Client: An exposed leucine near two glutamates marks this site on the sulfur carrier protein ThiS from Thermodesulfobacteriota.

The target sequence is: MQIIVNGREEVLEKSTDILAFLQSKKLEPDAVVVELNGLIIEKKRFSETLLNSRDQVEILRFVGGG

The starting nanobody is: QLQLVESGGGLVQAGGSLRLSCTASGSTKYTGWFRQGPGKEREFVAVISASKGSTYYVDSVKGRFTISRDNAKNTLYLQMNSLKSEDTAVYYCAAIEYFGDEQDYYWGKGTRVTVSS

In silico complex, binder last:
Amino acid sequence: MQIIVNGREEVLEKSTDILAFLQSKKLEPDAVVVELNGLIIEKKRFSETLLNSRDQVEILRFVGGG
Amino acid sequence: QLQLVESGGGLVQAGGSLRLSCTASGSTKYTGWFRQGPGKEREFVAVISASKGSTYYVDSVKGRFTISRDNAKNTLYLQMNSLKSEDTAVYYCAAIEYFGDEQDYYWGKGTRVTVSS
Repeated sequence: MQIIVNGREEVLEKSTDILAFLQSKKLEPDAVVVELNGLIIEKKRFSETLLNSRDQVEILRFVGGG
Repeated sequence: QLQLVESGGGLVQAGGSLRLSCTASGSTKYTGWFRQGPGKEREFVAVISASKGSTYYVDSVKGRFTISRDNAKNTLYLQMNSLKSEDTAVYYCAAIEYFGDEQDYYWGKGTRVTVSS
């Protein structure tokens, strides 16, 4: 299935939740904000939120400590 | 170049409230607030998305701070309630944009908030 991440297409081979997706990119959940289809998803919901075909995902990385 | 001007900082007693404003010369995908306390690194506070207005807060301010935006005025707000001494910091308005895979931050000069006991 294909999703859009930060404006670029990515292909996912398997059903993937947000937490697993972040892990595949070596991104710490505490260091990012994830917006799925225009809605920011709370970190506690990452593991229960599945990515679907044609989802638009924005990953904002924090600058500095935080 | 995008310009950001903060206002509304000041001295306030613990438990009090204060509202910060940030006027921007343009718009970006995300706008938000960061702060730098005495002897600390600058840290994230809150962000709002330009798309649907979704918000996110650092855990230490959840339930006390509210970020909002008036698109007609290109103005970002931070309503700070139930203030604590640990909220003492210079608060910076930030605008965040993507250029390819990179994120660029635009910063205001900051507005000082001092919370006294």

How do they meet?

Consultant: All structures here are computed, and each outcome reflects a model's rating of the interface, with nothing measured. Binder Y30, I96 and Q103 surround that leucine, target L60. Binder Y30, S49 and S51 hydrogen-bond to target E35, while binder K29 forms a salt bridge with target E58.

Client: What do the binder substitutions S49E and S51G do?

Consultant: Predicted binding is weaker. Both serine hydrogen bonds to target E35 are removed, and the new glutamate may repel it. The variant has no reliable pose to confirm that.

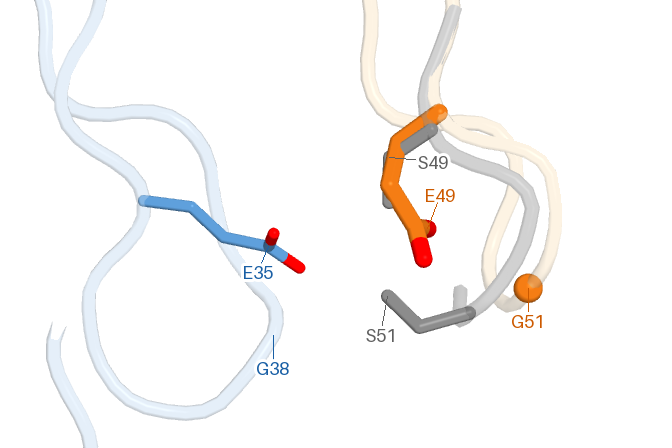
S49E and S51G near target E35 and G38, with old side chains gray, new ones orange and target residues blue. Only one of the repeated predictions is pictured each time, with dashes for its possible hydrogen bonds; the description keeps to bonds found in a majority of the models.

Client: What about Y30M, V47T and S49T?

Consultant: This variant comes out behind the start, with its placement uncertain. Methionine cannot reproduce binder Y30's hydroxyl bond to target E35, but the two threonines could also contribute.

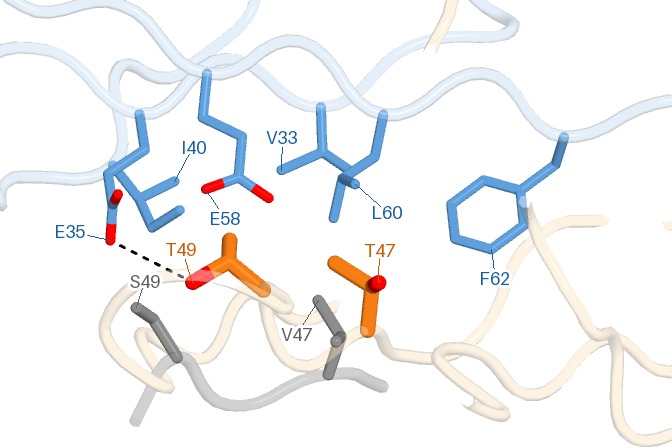
S49T and V47T among target V33, E35, I40 and L60.

Client: And I96W with Q103E?

Consultant: That is a predicted loss. Both original residues rest against target L60, and binder Q103 hydrogen-bonds to the backbone of target I59 and R61. The new contacts are unresolved, though tryptophan may crowd the site and glutamate lacks glutamine's hydrogen-bond donor.

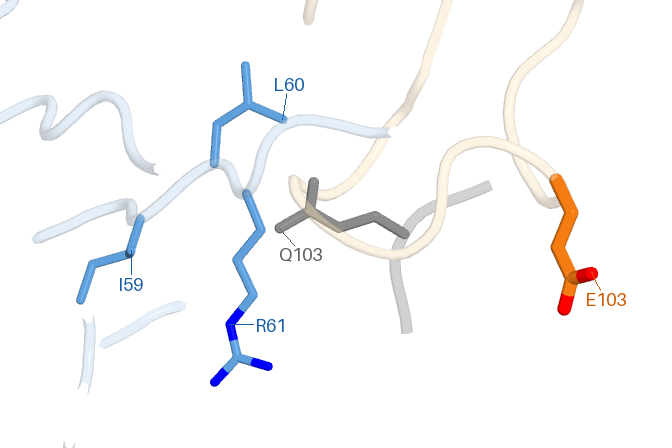
Q103E laid onto the earlier pose, beside target I59, L60 and R61.

Client: How do S51R, T55S and Y105M fare?

Consultant: Predicted binding is essentially unchanged. Binder R51 only grazes target E35, and binder M105 gives up tyrosine's contacts with target R61 and V63. Binder position 55 stays peripheral. The contacts don't explain why these losses are tolerated.

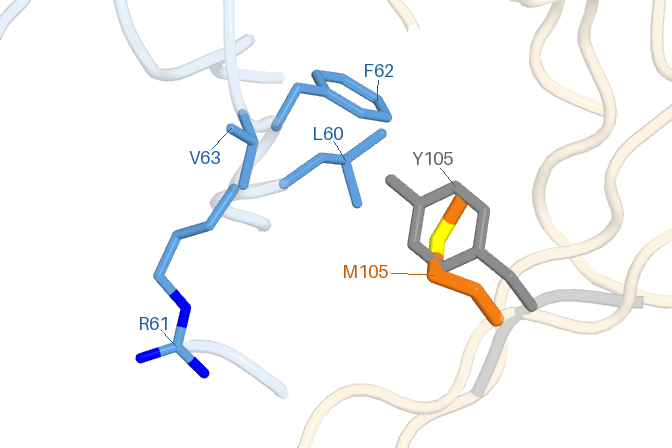
Y105M beside target R61, F62 and V63.

Client: What happens with T55L, Y56L and Q103F?

Consultant: The variant is predicted to bind more weakly, and cannot be placed with confidence. Binder Y56 lies against target V33, I40 and F62, which leucine may fit differently. Phenylalanine also lacks the amide of binder Q103, a possible cost beside the target backbone.

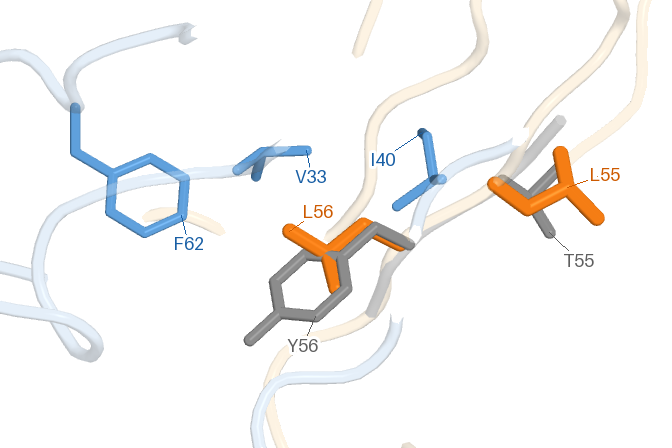
Y56L and T55L laid onto the earlier pose, near target V33, I40 and F62.

Client: And K29Y with S49N?

Consultant: Predicted binding is reduced, so the start remains the current lead. Tyrosine cannot keep the salt bridge to target E58, and asparagine may disturb the bond to target E35. No dependable pose shows which matters.

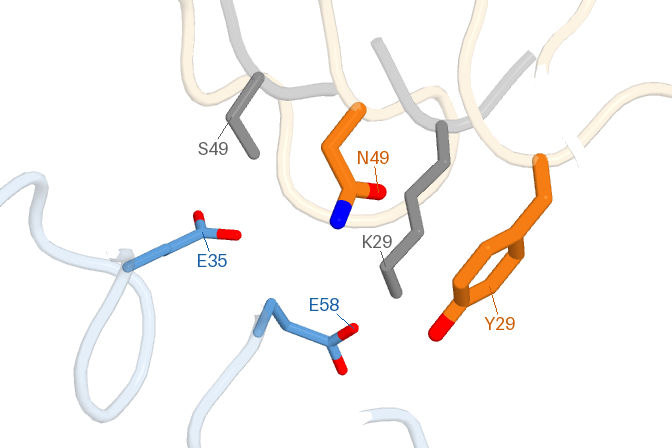
K29Y and S49N near target E35 and E58.

Client: What about S49D, K52S and Y98R?

Consultant: This variant comes out ahead in the prediction and becomes the current lead. Binder R98 replaces tyrosine's packing against target E58 with a salt bridge, and bonds to the backbone of target N6. At binder position 52, the backbone hydrogen bond shifts from target N37 to G38.

These changes may offset some apparent costs. Binder D49 sits near the like-charged target E35, while binder K29, S51 and I96 lose their respective contacts with target E58, E35 and L60. No single substitution can take the credit.

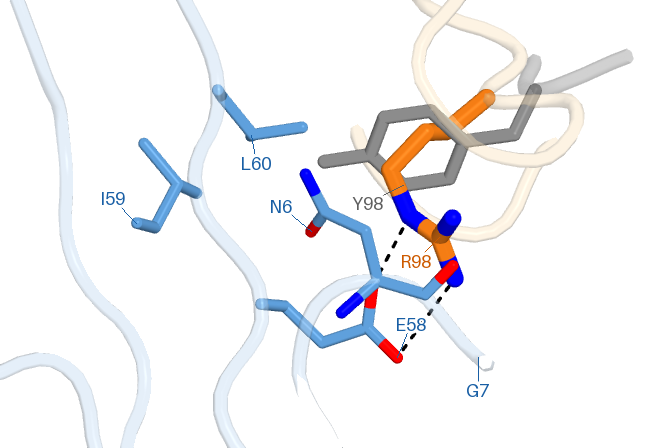
Y98R among target N6, E58, I59 and L60.

Client: From there, what do R98I and G100S do?

Consultant: They finish about level in the prediction and are not kept. Binder I98 trades the salt bridge for packing against target L60, still touching target N6. Binder S100 adds hydrogen bonds to target N6 and R8, which may compensate.

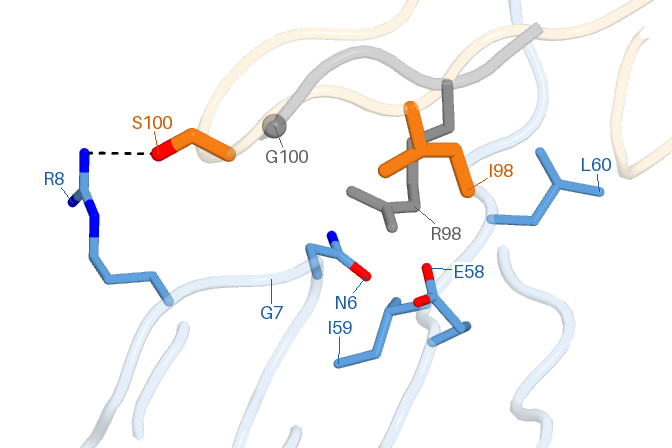
R98I and G100S near target N6, R8, E58 and L60.

Client: And D49G with S52R?

Consultant: The predicted loss is large, and no trustworthy pose emerges. Glycine removes the side chain lying against target E35, while arginine may fit poorly where serine meets target G38.

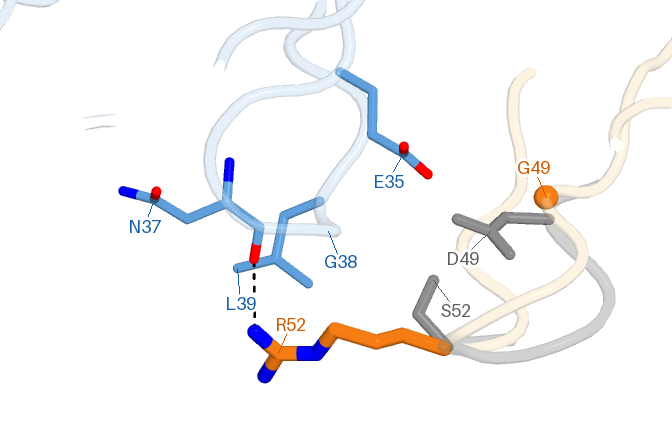
S52R and D49G near target E35, N37 and G38.

Client: How about D49R with S54F?

Consultant: Predicted binding is far weaker. Arginine might seem suited to target E35, but its length could be awkward. Phenylalanine may also be too large where binder S54 nestles against target L39 and I40 and bonds to the latter's backbone. With the pose uncertain, both are inferences.

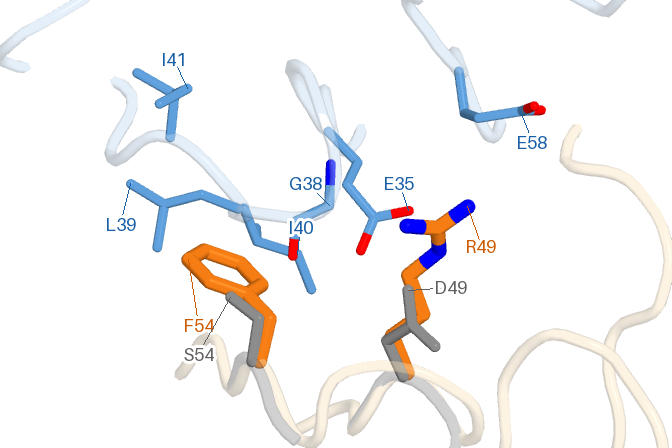
S54F and D49R laid onto the earlier pose, near target E35, L39 and I40.

Client: What do Y56G and D101F give?

Consultant: A predicted gain, making this the current lead. Binder F101 exchanges a salt bridge with target R8 for packing against target V5 and N6, keeping its backbone bond to target R61. Binder G56 surrenders tyrosine's packing, but binder F44 now reaches target V33, perhaps because removing the ring makes room.

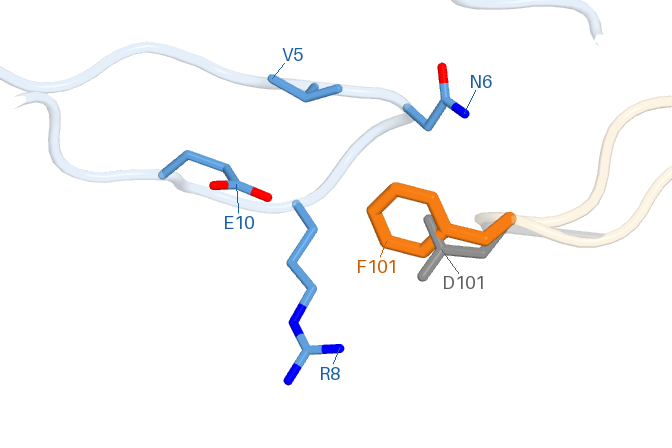
D101F near target V5, N6 and R8.

Client: What does Y30I do alone?

Consultant: It comes out far behind in the prediction. Isoleucine still touches target L60 but loses both the packing and the hydrogen bond with target E35. Binder S54 and R98 also lose contacts, and gains elsewhere, including a salt bridge from binder K29 to target E35, do not make up for it. A broad ring seems to suit this spot.

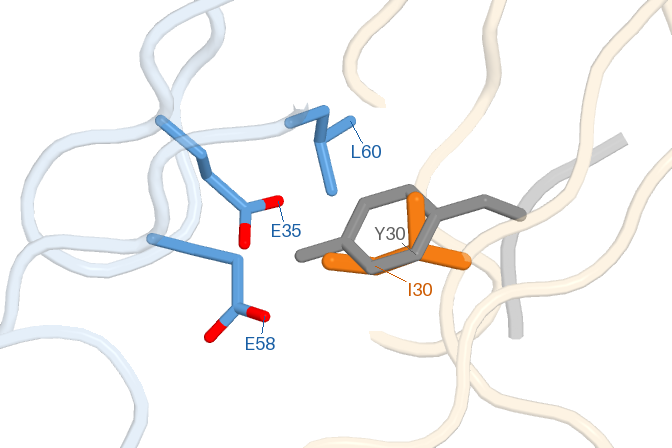
Y30I beside target E35, E58 and L60.

Client: And Y30W with T31M?

Consultant: There is no clear predicted change, so the current lead stands. Binder W30 covers target E35, I40 and L60 without tyrosine's hydrogen bond, and binder K29 pairs with target E35. Neither residue at binder position 31 makes a lasting contact. Ring coverage may therefore matter more than the hydroxyl.

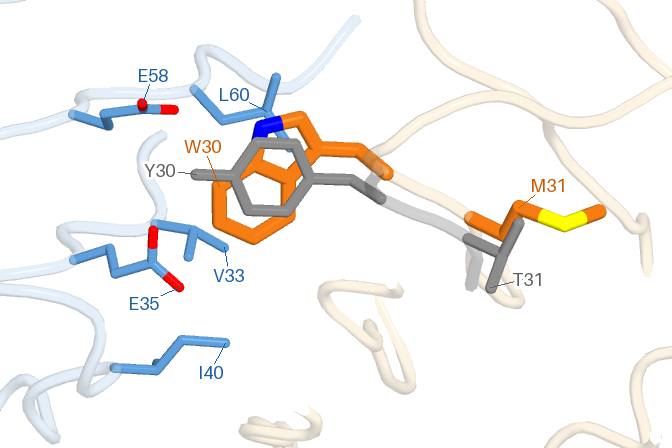
Y30W and T31M near target E35, I40 and L60.

Client: What about R98I with F101D?

Consultant: Predicted binding is improved, and both carry forward. The restored binder D101 regains its salt bridge with target R8. Binder I98 drops arginine's polar bonds but stays against target N6 and L60, while binder G100 and Q103 gain bonds to the backbone of target N6 and I59, respectively. The loop may seat better with this pairing. Since aspartate returns, the earlier gain is no evidence that phenylalanine itself helps.

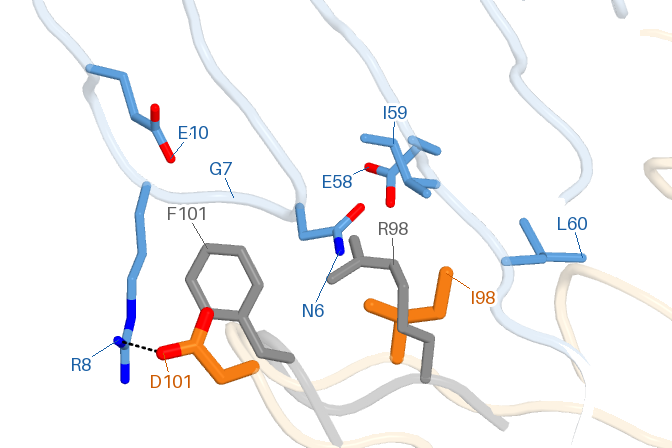
R98I and F101D near target N6, R8, E58 and L60.

Client: How do D101W and Y105W compare?

Consultant: Predicted binding stays about the same, and neither is adopted. Binder W101 lies against target V5, K25, L27 and I59, while binder W105 shifts from target V63 to F62. That packing may balance the lost polar bonds to target R8 and R61.

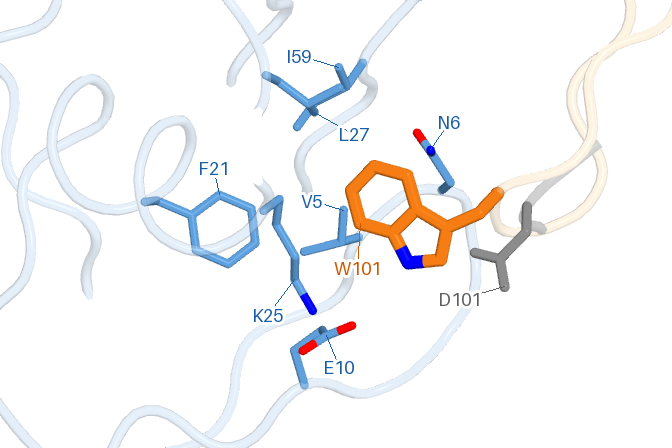
D101W among target V5, K25, L27 and I59.

Client: And G56S alone?

Consultant: The variant is predicted to bind more weakly. Serine adds contact with target V33 and I40, yet binder K62 loses a salt bridge to target E42. Even a small side chain may shift the fit here, or glycine's flexibility may help.

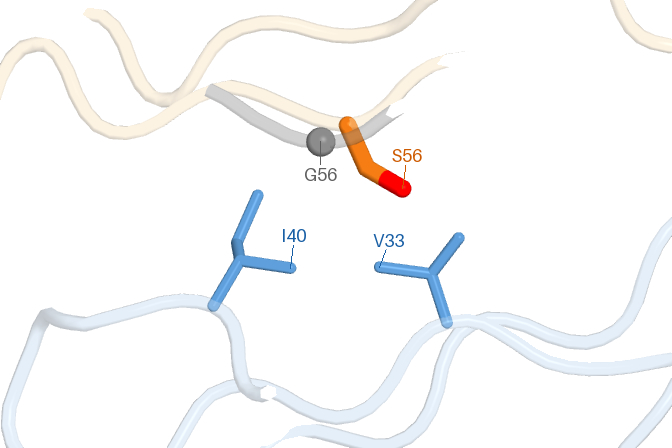
G56S beside target V33 and I40.

Client: What about S52T?

Consultant: Predicted binding is effectively unchanged, and serine stays. Threonine makes the same packing contact and backbone bond with target G38, so its extra methyl appears tolerated.

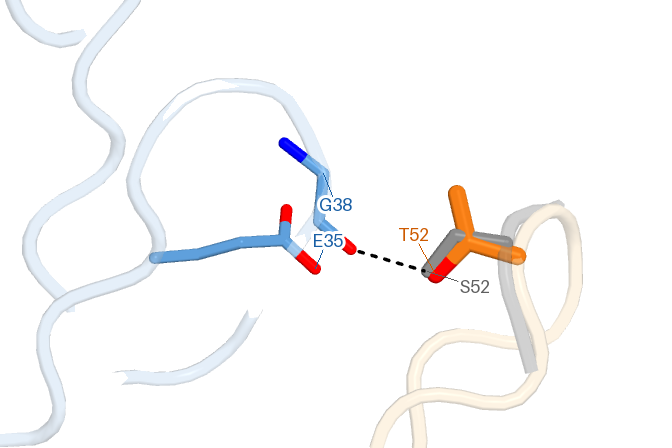
S52T near target E35 and G38.

Client: And V47L with S54Y?

Consultant: That brings a large predicted loss, with no settled pose. Leucine enlarges a side chain already touching target V33, and tyrosine adds bulk beside target L39 and I40. Both variants with a ring at binder position 54 fall far behind, suggesting crowding, though neither isolates it.

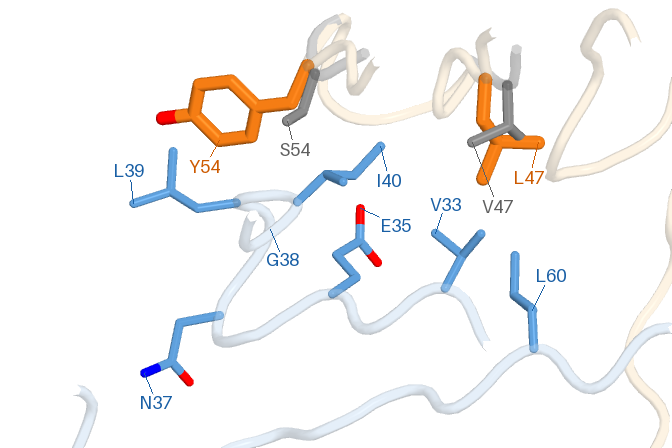
S54Y and V47L near target V33, L39 and I40.

Client: What does Y30W do by itself?

Consultant: This variant is predicted to bind more tightly and becomes the current lead. Tryptophan keeps the packing against target E35 and L60, reaches target I40, and hydrogen-bonds to target E58 instead of E35. Binder K29 regains its salt bridge with target E58, and binder I96 again meets target L60.

An indole, with its wide face and NH donor, plausibly suits this mixed hydrophobic and acidic patch. The earlier neutral result involves T31M and different residues at binder positions 98 and 101, so context apparently matters.

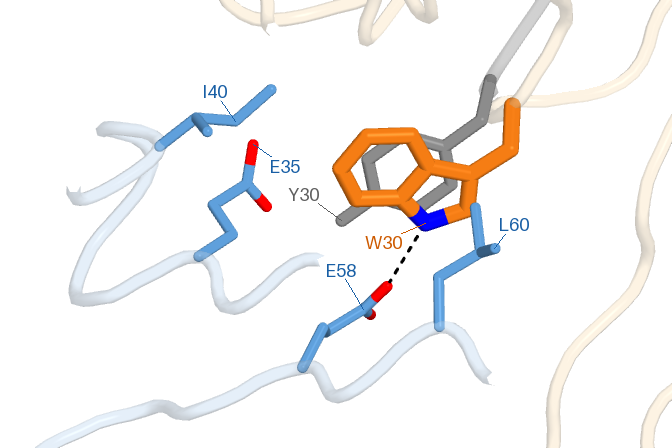
Y30W among target E35, I40, E58 and L60.

Client: Which design is best overall?

Consultant: That one, with predicted binding far stronger than the start's and a confidently modelled interface. It carries Y30W, S49D, K52S, Y56G and Y98I.

Its sequence is: QLQLVESGGGLVQAGGSLRLSCTASGSTKWTGWFRQGPGKEREFVAVIDASSGSTGYVDSVKGRFTISRDNAKNTLYLQMNSLKSEDTAVYYCAAIEIFGDEQDYYWGKGTRVTVSS

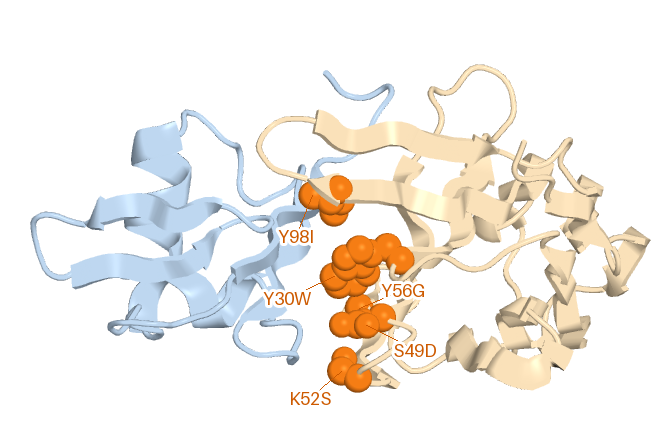
The whole final complex, with the target pale blue, the binder pale orange and side chains that differ from the start as orange spheres.

Client: So what does this target want from a binder?

Consultant: The predictions favor a broad aromatic at binder position 30, preferably tryptophan in this setting, covering target E35, I40 and L60. Beside it, binder K29 pairs with target E35 and E58. Binder I96 and I98 add hydrophobic packing on target L60, while binder G100, D101, Q103 and Y105 hydrogen-bond to the target, largely through its backbone. Binder positions 101 and 105 tolerate some variety.

Along target G38 to I40, the predictions favor small binder residues: serine or threonine at 52, serine at 54 and glycine at 56. Binder D49 is retained despite its like-charged neighbor, though its own contribution is unknown.

The clearest substitutions to avoid are Y30I and G56S, each a predicted loss alone. Rings at binder position 54 and replacements for binder D49 or Q103 also look unfavorable, but that evidence comes only from combined substitutions.